# Shaping a minibinder for a PRC-barrel protein

The target is a PRC-barrel domain-containing protein from Thermoplasmata.

Target sequence: MICKFVLDSSGKKIGESVSVTEDVLIIKSGSLFLGVPLKHVVSGDKTLVVKGLFDFTKAYELGEKWRKESYREMYQHDQSAKKSK

Starting binder: NVSPREIREYERMVEEVEKYVSPRHKAYLDAFLERLRNGELGAESEDYLESRRTFLEFVELARRAAAQ

In silico complex, binder last:
Amino acid sequence: MICKFVLDSSGKKIGESVSVTEDVLIIKSGSLFLGVPLKHVVSGDKTLVVKGLFDFTKAYELGEKWRKESYREMYQHDQSAKKSK
Amino acid sequence: NVSPREIREYERMVEEVEKYVSPRHKAYLDAFLERLRNGELGAESEDYLESRRTFLEFVELARRAAAQ
């Protein structure tokens, strides 16, 4: 489900999937990260379809949470490797 | 088609940052490489250019982490 293009219910491209949790698909749309509940996602052959994106503010908040967590993981994970230099 | 040489360049970037990149970002890097190897992304397609931008963004973030 990662690196697939994501369409809305009208067939218009929203962005591409970059991560999947148990409950949320993360979509990168330009420079934004949007989170959508997986229960709204239908998997096609080569694409994903979101049946509805009714609350853009909520999607933005979920995407930003993911982005911040991914950055935090990177710095927490990488600190010991960098210190060896 | 994205050439084998170009795919190898992306592979080298992943190897360079593998110890620093977030596991969440790494999953995307691997998925992108798999699509390229399978011939699923045309070299001049807007879809390829968009995915390439995301790939390079995650590599650059990992490079910054490595440089600290």
């Amino acid at each position: 489900m990662i690196c697939k293009f994501v369409l809305d219910s009208s067939g218009k491209k929203i962005g591409e999937s970059v991560s999947v949790t148990e409950d949320v698909l993360i979509i990168k749309s330009g420079s934004l990260f949007l989170g959508v509940p997986l229960k709204h996602v239908v998997s096609g052959d080569k694409t994903l379809v979101v049946k509805g994106l009714f609350d853009f503010t909520k999607a933005y908040e979920l995407g930003e949470k993911w982005r911040k967590e991914s950055y935090r993981e990177m710095y927490q994970h990488d600190q010991s490797a960098k210190k060896s230099k | 088609n994205v050439s084998p040489r170009e795919i190898r360049e992306y592979e080298r970037m992943v190897e360079e940052v593998e110890k620093y990149v977030s596991p969440r970002h790494k999953a995307y890097l691997d998925a992108f490489l798999e699509r390229l190897r399978n011939g699923e992304l045309g070299a001049e397609s807007e879809d390829y250019l968009e995915s390439r931008r995301t790939f390079l963004e995650f590599v650059e973030l990992a490079r910054r982490a490595a440089a600290q």

Every structure and binding effect here is predicted by computer rather than measured.

## The edges of the interface

Is predicted binding lower or higher with isoleucine in place of the binder's Ala67, a third-helix residue with no lasting target contact? Neither; it is essentially the same, so the starting design remains the current lead. Ile67 only grazes target Lys82, probably burying too little surface to matter.

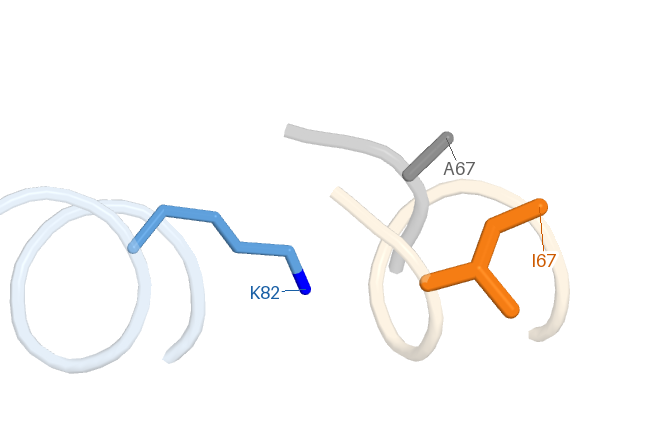
Isoleucine (orange) in place of the binder's Ala67 (gray), with target Lys82 (blue). Here and below, any dashes link polar atoms that lie close in one sampled model; some don't hold up in repeat predictions, and the text doesn't count them.

In the binder's second helix, Arg35 rests against target Cys3 and hydrogen-bonds to its backbone. Is modelled binding diminished with leucine in its place? No, it is undiminished, though the replacement is not kept. Leu35 touches Cys3 without the hydrogen bond, suggesting that bond is dispensable.

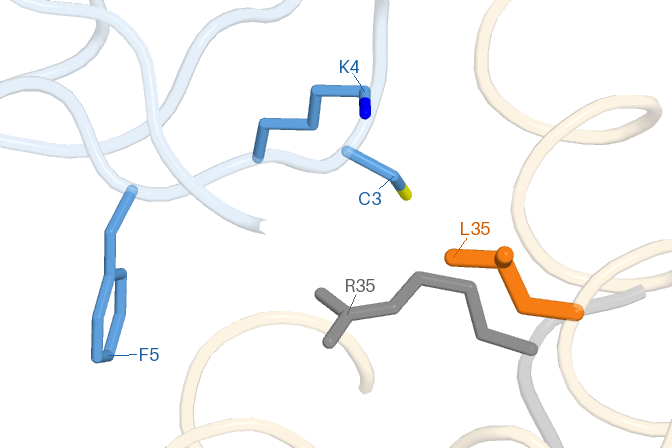
Leucine in place of Arg35, with target Cys3, Lys4 and Phe5.

## The salt bridges

The binder's Arg24, also in the second helix, lies against target Trp66 and Ser70 and forms salt bridges with target Glu69 and Glu73. Would you expect isoleucine in its place to push affinity up or down? Down, in the prediction. Ile24 still meets Trp66 and Ser70, but the bridges vanish, as does binder Ser22's hydrogen bond to Glu73. This acidic patch seems to favor a positive partner.

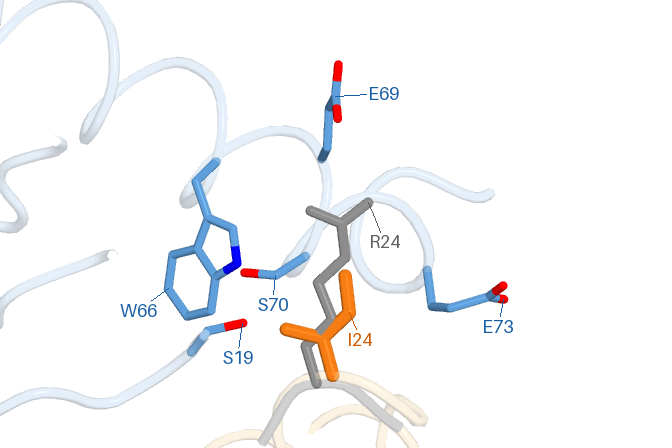
Isoleucine in place of Arg24, with target Trp66, Glu69, Ser70 and Glu73.

Along the binder's third helix, Glu50 pairs with target Lys13, Glu57 pairs with target Lys28, and Phe58 touches target Phe33. Does a mutant with lysine in place of Glu50, glutamine in place of Glu57 and methionine in place of Phe58 gain or lose affinity? It loses predicted affinity. Lys50 meets target Phe5, Gln57 hydrogen-bonds to Lys28, and Met58 shifts to target Val18. The lost charge pairs may be responsible, but no replacement is isolated.

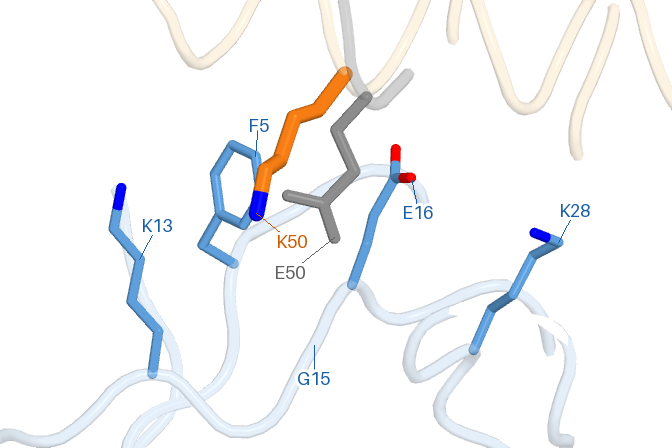
Lysine in place of Glu50, with target Phe5, Lys13 and Lys28.

How is the favorability of binding affected by glutamate in place of the salt-bridging Arg24, proline in place of Arg35 beside target Cys3, and leucine in place of Ala66, which has no steady partner? It is computed to go down. Glu24 merely skims the target, while Pro35 and Leu66 make no lasting contact. Charge reversal near an acidic patch and proline within a helix could both contribute.

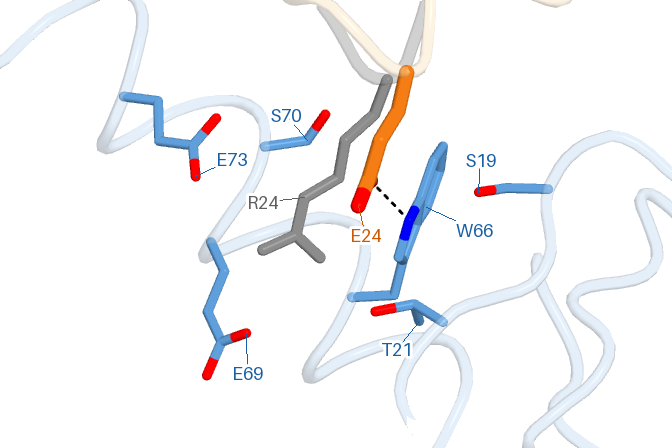
Glutamate in place of Arg24, with target Trp66, Glu69 and Glu73.

## The second helix and the loop before it

The binder's Tyr28 nestles among target Ile2, Cys3, Glu16 and Val18, hydrogen-bonding to Glu16. Is predicted binding lower or higher with valine in its place? Far lower. This mutant cannot be placed reliably on the target, so its contacts are unknown. Valine presumably lacks the reach to fill the site, and it has no hydroxyl.

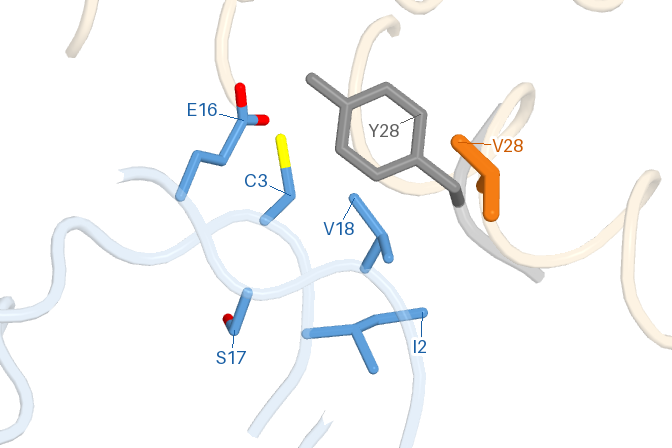
Valine in place of Tyr28, with target Ile2, Cys3, Glu16 and Val18.

The binder's loop residue Ser22 touches target Ser70 and hydrogen-bonds to target Glu73. Is binding diminished with asparagine in its place? Yes, it is predicted to be. Asn22 bonds to the Ser70 backbone instead and reaches target Met74, while binder Tyr20 leaves target Asp78 and binder Arg24 no longer leans on Glu73. The larger side chain may displace its neighbors.

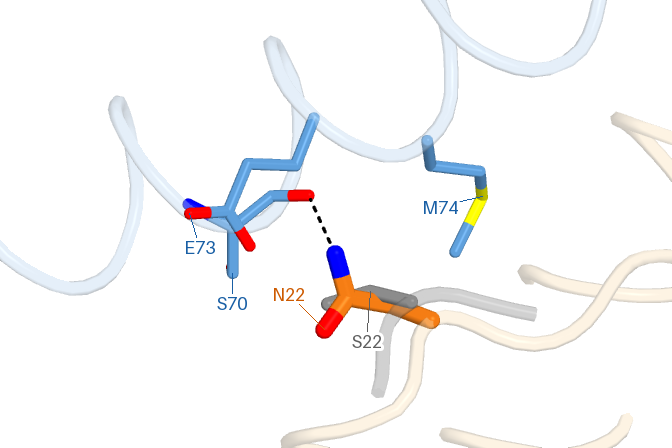
Asparagine in place of Ser22, with target Ser70, Glu73 and Met74.

The binder's His25 sits against target Trp66, Ser70 and Tyr71, hydrogen-bonding to Ser70. Take serine in its place, threonine in place of Arg35 beside target Cys3, and glutamine in place of the unengaged Ala67. Would you say affinity moves up or down? Down, as modelled. Ser25 and Thr35 only brush the target, Gln67 stays free, and binder Ser22 switches its hydrogen bond from target Glu73 to Ser70. Losing the histidine ring is a plausible cause, untested alone.

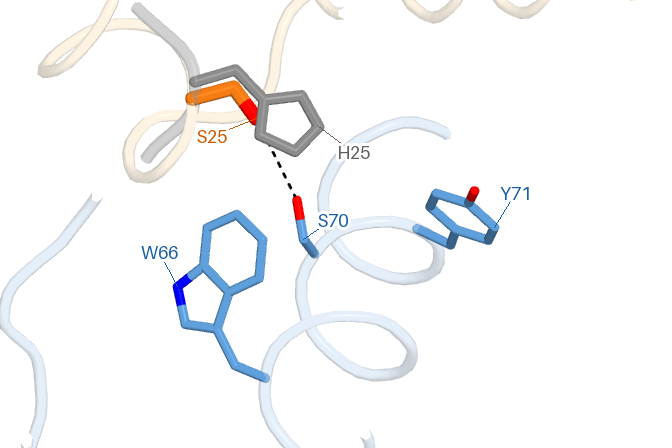
Serine in place of His25, with target Trp66, Ser70 and Tyr71.

## Along the target's strands

In the binder's third helix, Asp47 leans on target Phe5. Does the mutant with glutamate in its place gain or lose affinity? It gains predicted affinity and becomes the current lead, carrying Glu47 forward. Glu47 touches the same Phe5, so the contacts do not explain the gain.

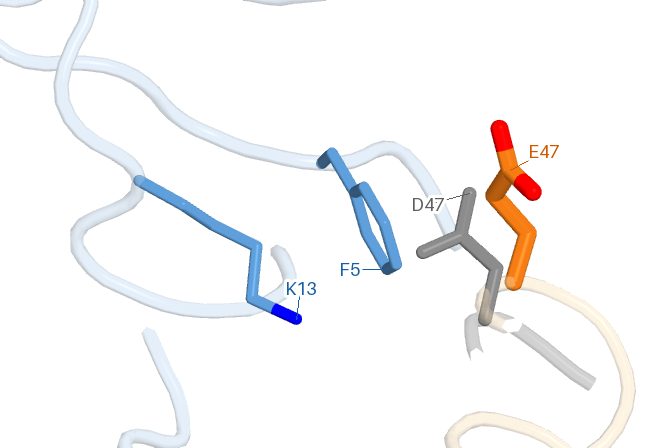
Glutamate in place of Asp47, with target Phe5 and Lys13.

The binder's Pro23 touches target Glu73, Tyr28 bonds to target Glu16, and Glu46 grazes target Phe5. How does the favorability of binding respond to glutamine in place of Pro23, tryptophan in place of Tyr28 and isoleucine in place of Glu46? It falls steeply in the prediction. Gln23 gains a backbone hydrogen bond to Glu73 and Ile46 settles against Phe5, but Trp28 trades Glu16 for the backbone of target Ser17. Given the valine result, losing tyrosine is the likeliest cause, though unproven here.

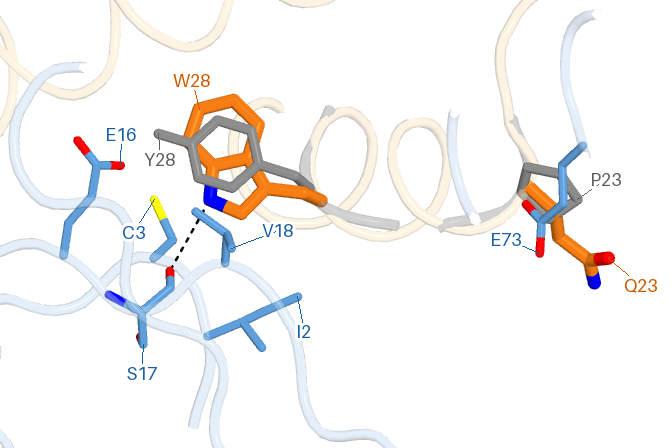
Tryptophan in place of Tyr28 and glutamine in place of Pro23, with target Glu16, Ser17 and Glu73.

In the current lead, Glu50 touches target Phe5 and pairs with target Lys13, but lies near the like-charged target Glu16. Is computed binding lower or higher with threonine in its place? Essentially the same, and the lead stands. Thr50 rests against Phe5 and Glu16; relief from repulsion may offset the lost salt bridge.

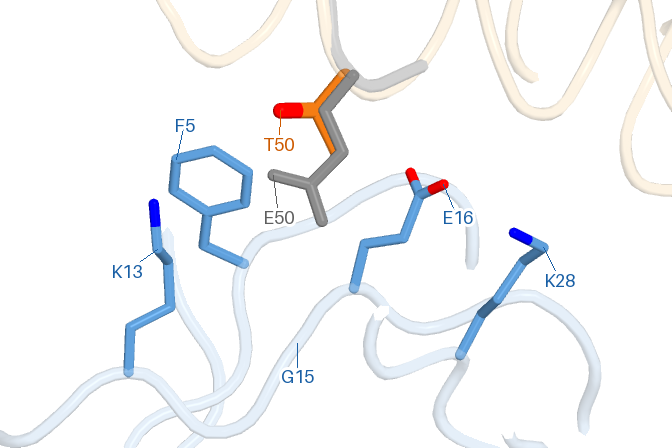
Threonine in place of Glu50, with target Phe5, Lys13 and Glu16.

Next door, the binder's Ser51 hydrogen-bonds to target Glu16. Is predicted binding diminished with alanine in its place? No, it is about level, and the lead is unchanged. Ala51 lightly touches target Cys3 and Glu16, and binder Glu50 no longer crowds Glu16, perhaps compensating for the missing bond.

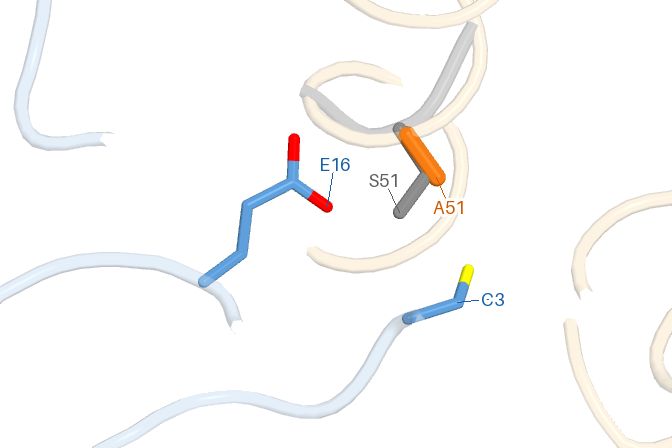
Alanine in place of Ser51, with target Cys3 and Glu16.

## Across the target's helix and strands

The binder's Arg24 bridges to target Glu69 and Glu73, Leu61 meets target Tyr71 and Met74, and the terminal Gln68 touches target Tyr75. Which way do you think affinity goes with leucine in place of Arg24, tryptophan in place of Leu61 and tyrosine in place of Gln68? Down, by prediction. Trp61 keeps the same partners, Tyr68 disengages, and Leu24 cannot form salt bridges. That echoes the other Arg24 mutants, although all three replacements may contribute.

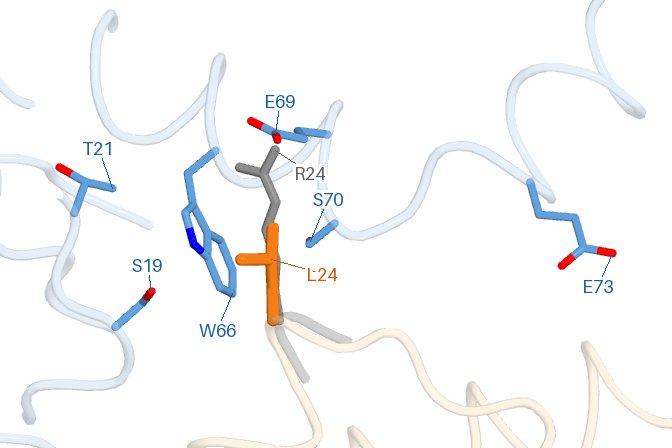
Leucine in place of Arg24, with target Trp66, Glu69, Ser70 and Glu73.

Recall that the binder's Pro23 touches target Glu73, Glu50 pairs with target Lys13, and Ser51 bonds to target Glu16. Does a mutant with arginine in place of Pro23, threonine in place of Glu50 and alanine in place of Ser51 gain or lose affinity? It gains modelled affinity, and all three join Glu47 in the current lead.

Arg23 lies against Glu73 and bonds to it through the backbone, Thr50 meets target Phe5 and Glu16, and Ala51 makes only glancing contact. Binder Ser22 and His25 lose their hydrogen bonds to the target. Since Thr50 and Ala51 are each neutral alone, the gain may come from position 23 or from the combination.

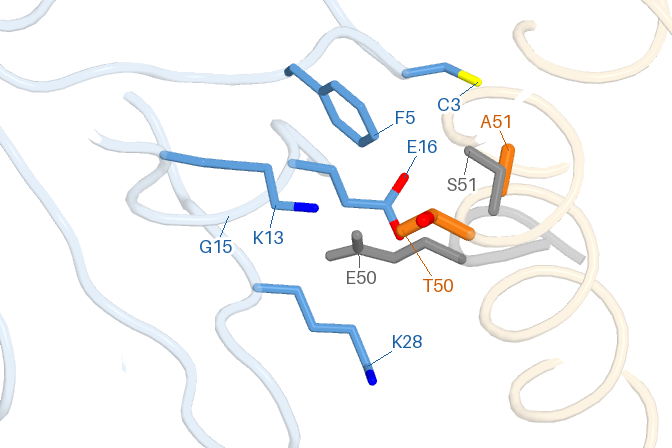
Threonine in place of Glu50 and alanine in place of Ser51, with target Phe5, Lys13 and Glu16.

How is the favorability of binding affected by tryptophan in place of the binder's Phe58, which rests on target Phe33? It is predicted to drop sharply. Trp58 keeps Phe33 and adds target Val18 and Trp66, yet binder Arg23 loses its backbone bond to target Glu73. The bulkier ring may wedge the surfaces out of alignment.

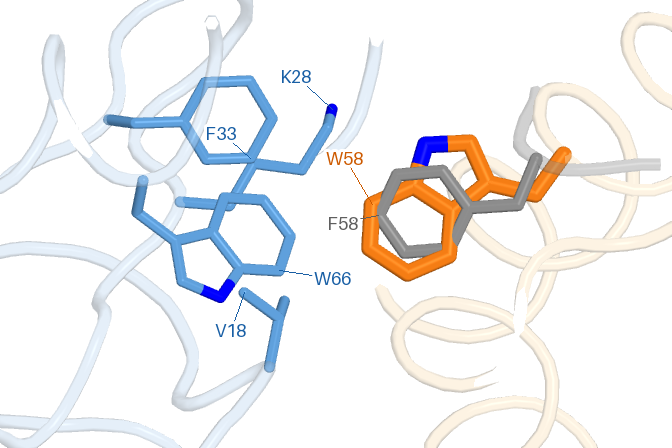
Tryptophan in place of Phe58, with target Val18, Phe33 and Trp66.

The binder's Tyr28 still covers target Ile2, Cys3 and Val18 and bonds to target Glu16. Is predicted binding lower or higher with arginine in its place? Much lower, and no trustworthy bound arrangement emerges. A positive charge offered to Glu16 apparently cannot substitute for the fit of tyrosine.

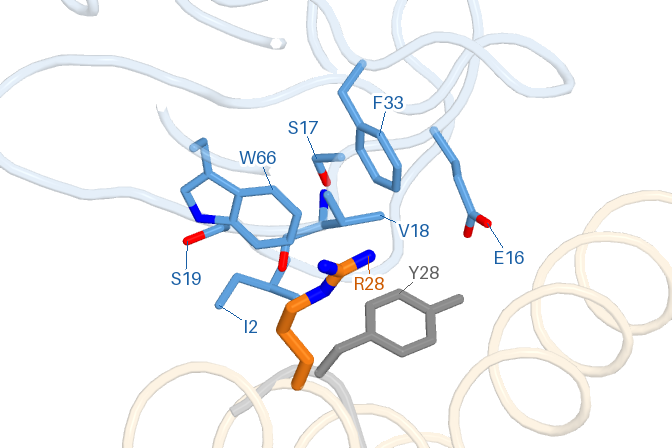
Arginine in place of Tyr28, laid onto the earlier design's pose, with target Ile2, Glu16 and Val18.

The binder's Arg23 both touches target Glu73 and bonds to it through the backbone. Is computed binding diminished with alanine in its place? No, it is about the same, and the lead keeps Arg23. Ala23 retains the backbone bond, suggesting that the backbone NH, which proline lacks, matters more here than a positive side chain.

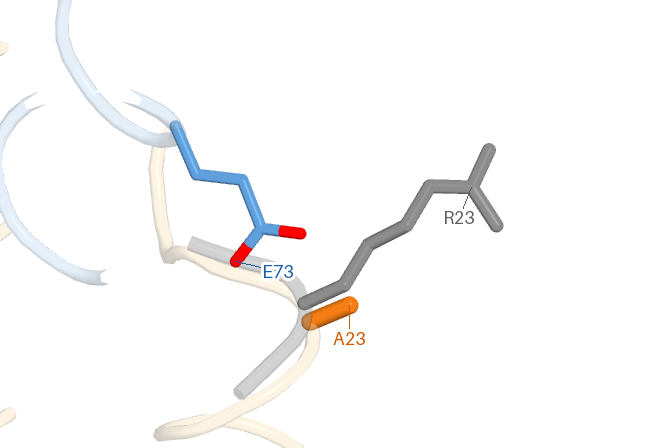
Alanine in place of Arg23, with target Glu73.

## The whole interface

The best design carries Arg23, Glu47, Thr50 and Ala51. It is predicted to bind better than the starting design, with a confidently modelled interface.

Final binder: NVSPREIREYERMVEEVEKYVSRRHKAYLDAFLERLRNGELGAESEEYLTARRTFLEFVELARRAAAQ

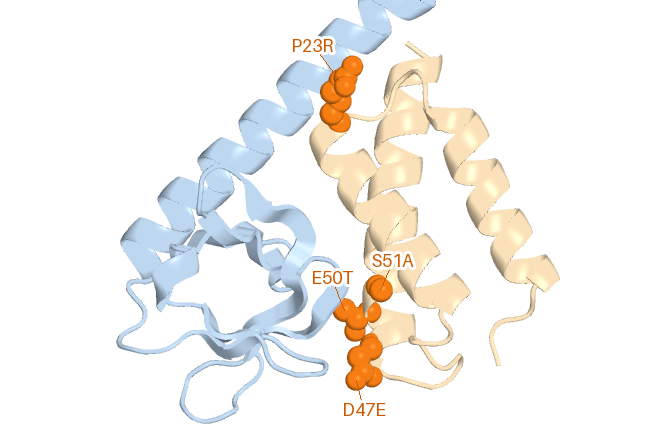
The final complex, with the target pale blue, the binder pale orange and side chains that differ from the start as orange spheres.

What, then, does this target want? The predictions most strongly favor tyrosine at binder position 28, spanning a largely nonpolar patch and bonding to target Glu16, and phenylalanine over tryptophan at 58, against target Phe33. They also favor arginine at 24 beside target Glu69, a small serine at 22 and glutamate over aspartate at 47. Combined replacements give less certain support to histidine at 25, glutamate at 57, a free backbone NH at 23 and small neutral residues at 50 and 51.

Binder position 35 tolerates leucine, and 67 tolerates isoleucine. The changes to avoid, on these predictions, are replacing Tyr28, enlarging Phe58 or Ser22, and removing the positive charge of Arg24.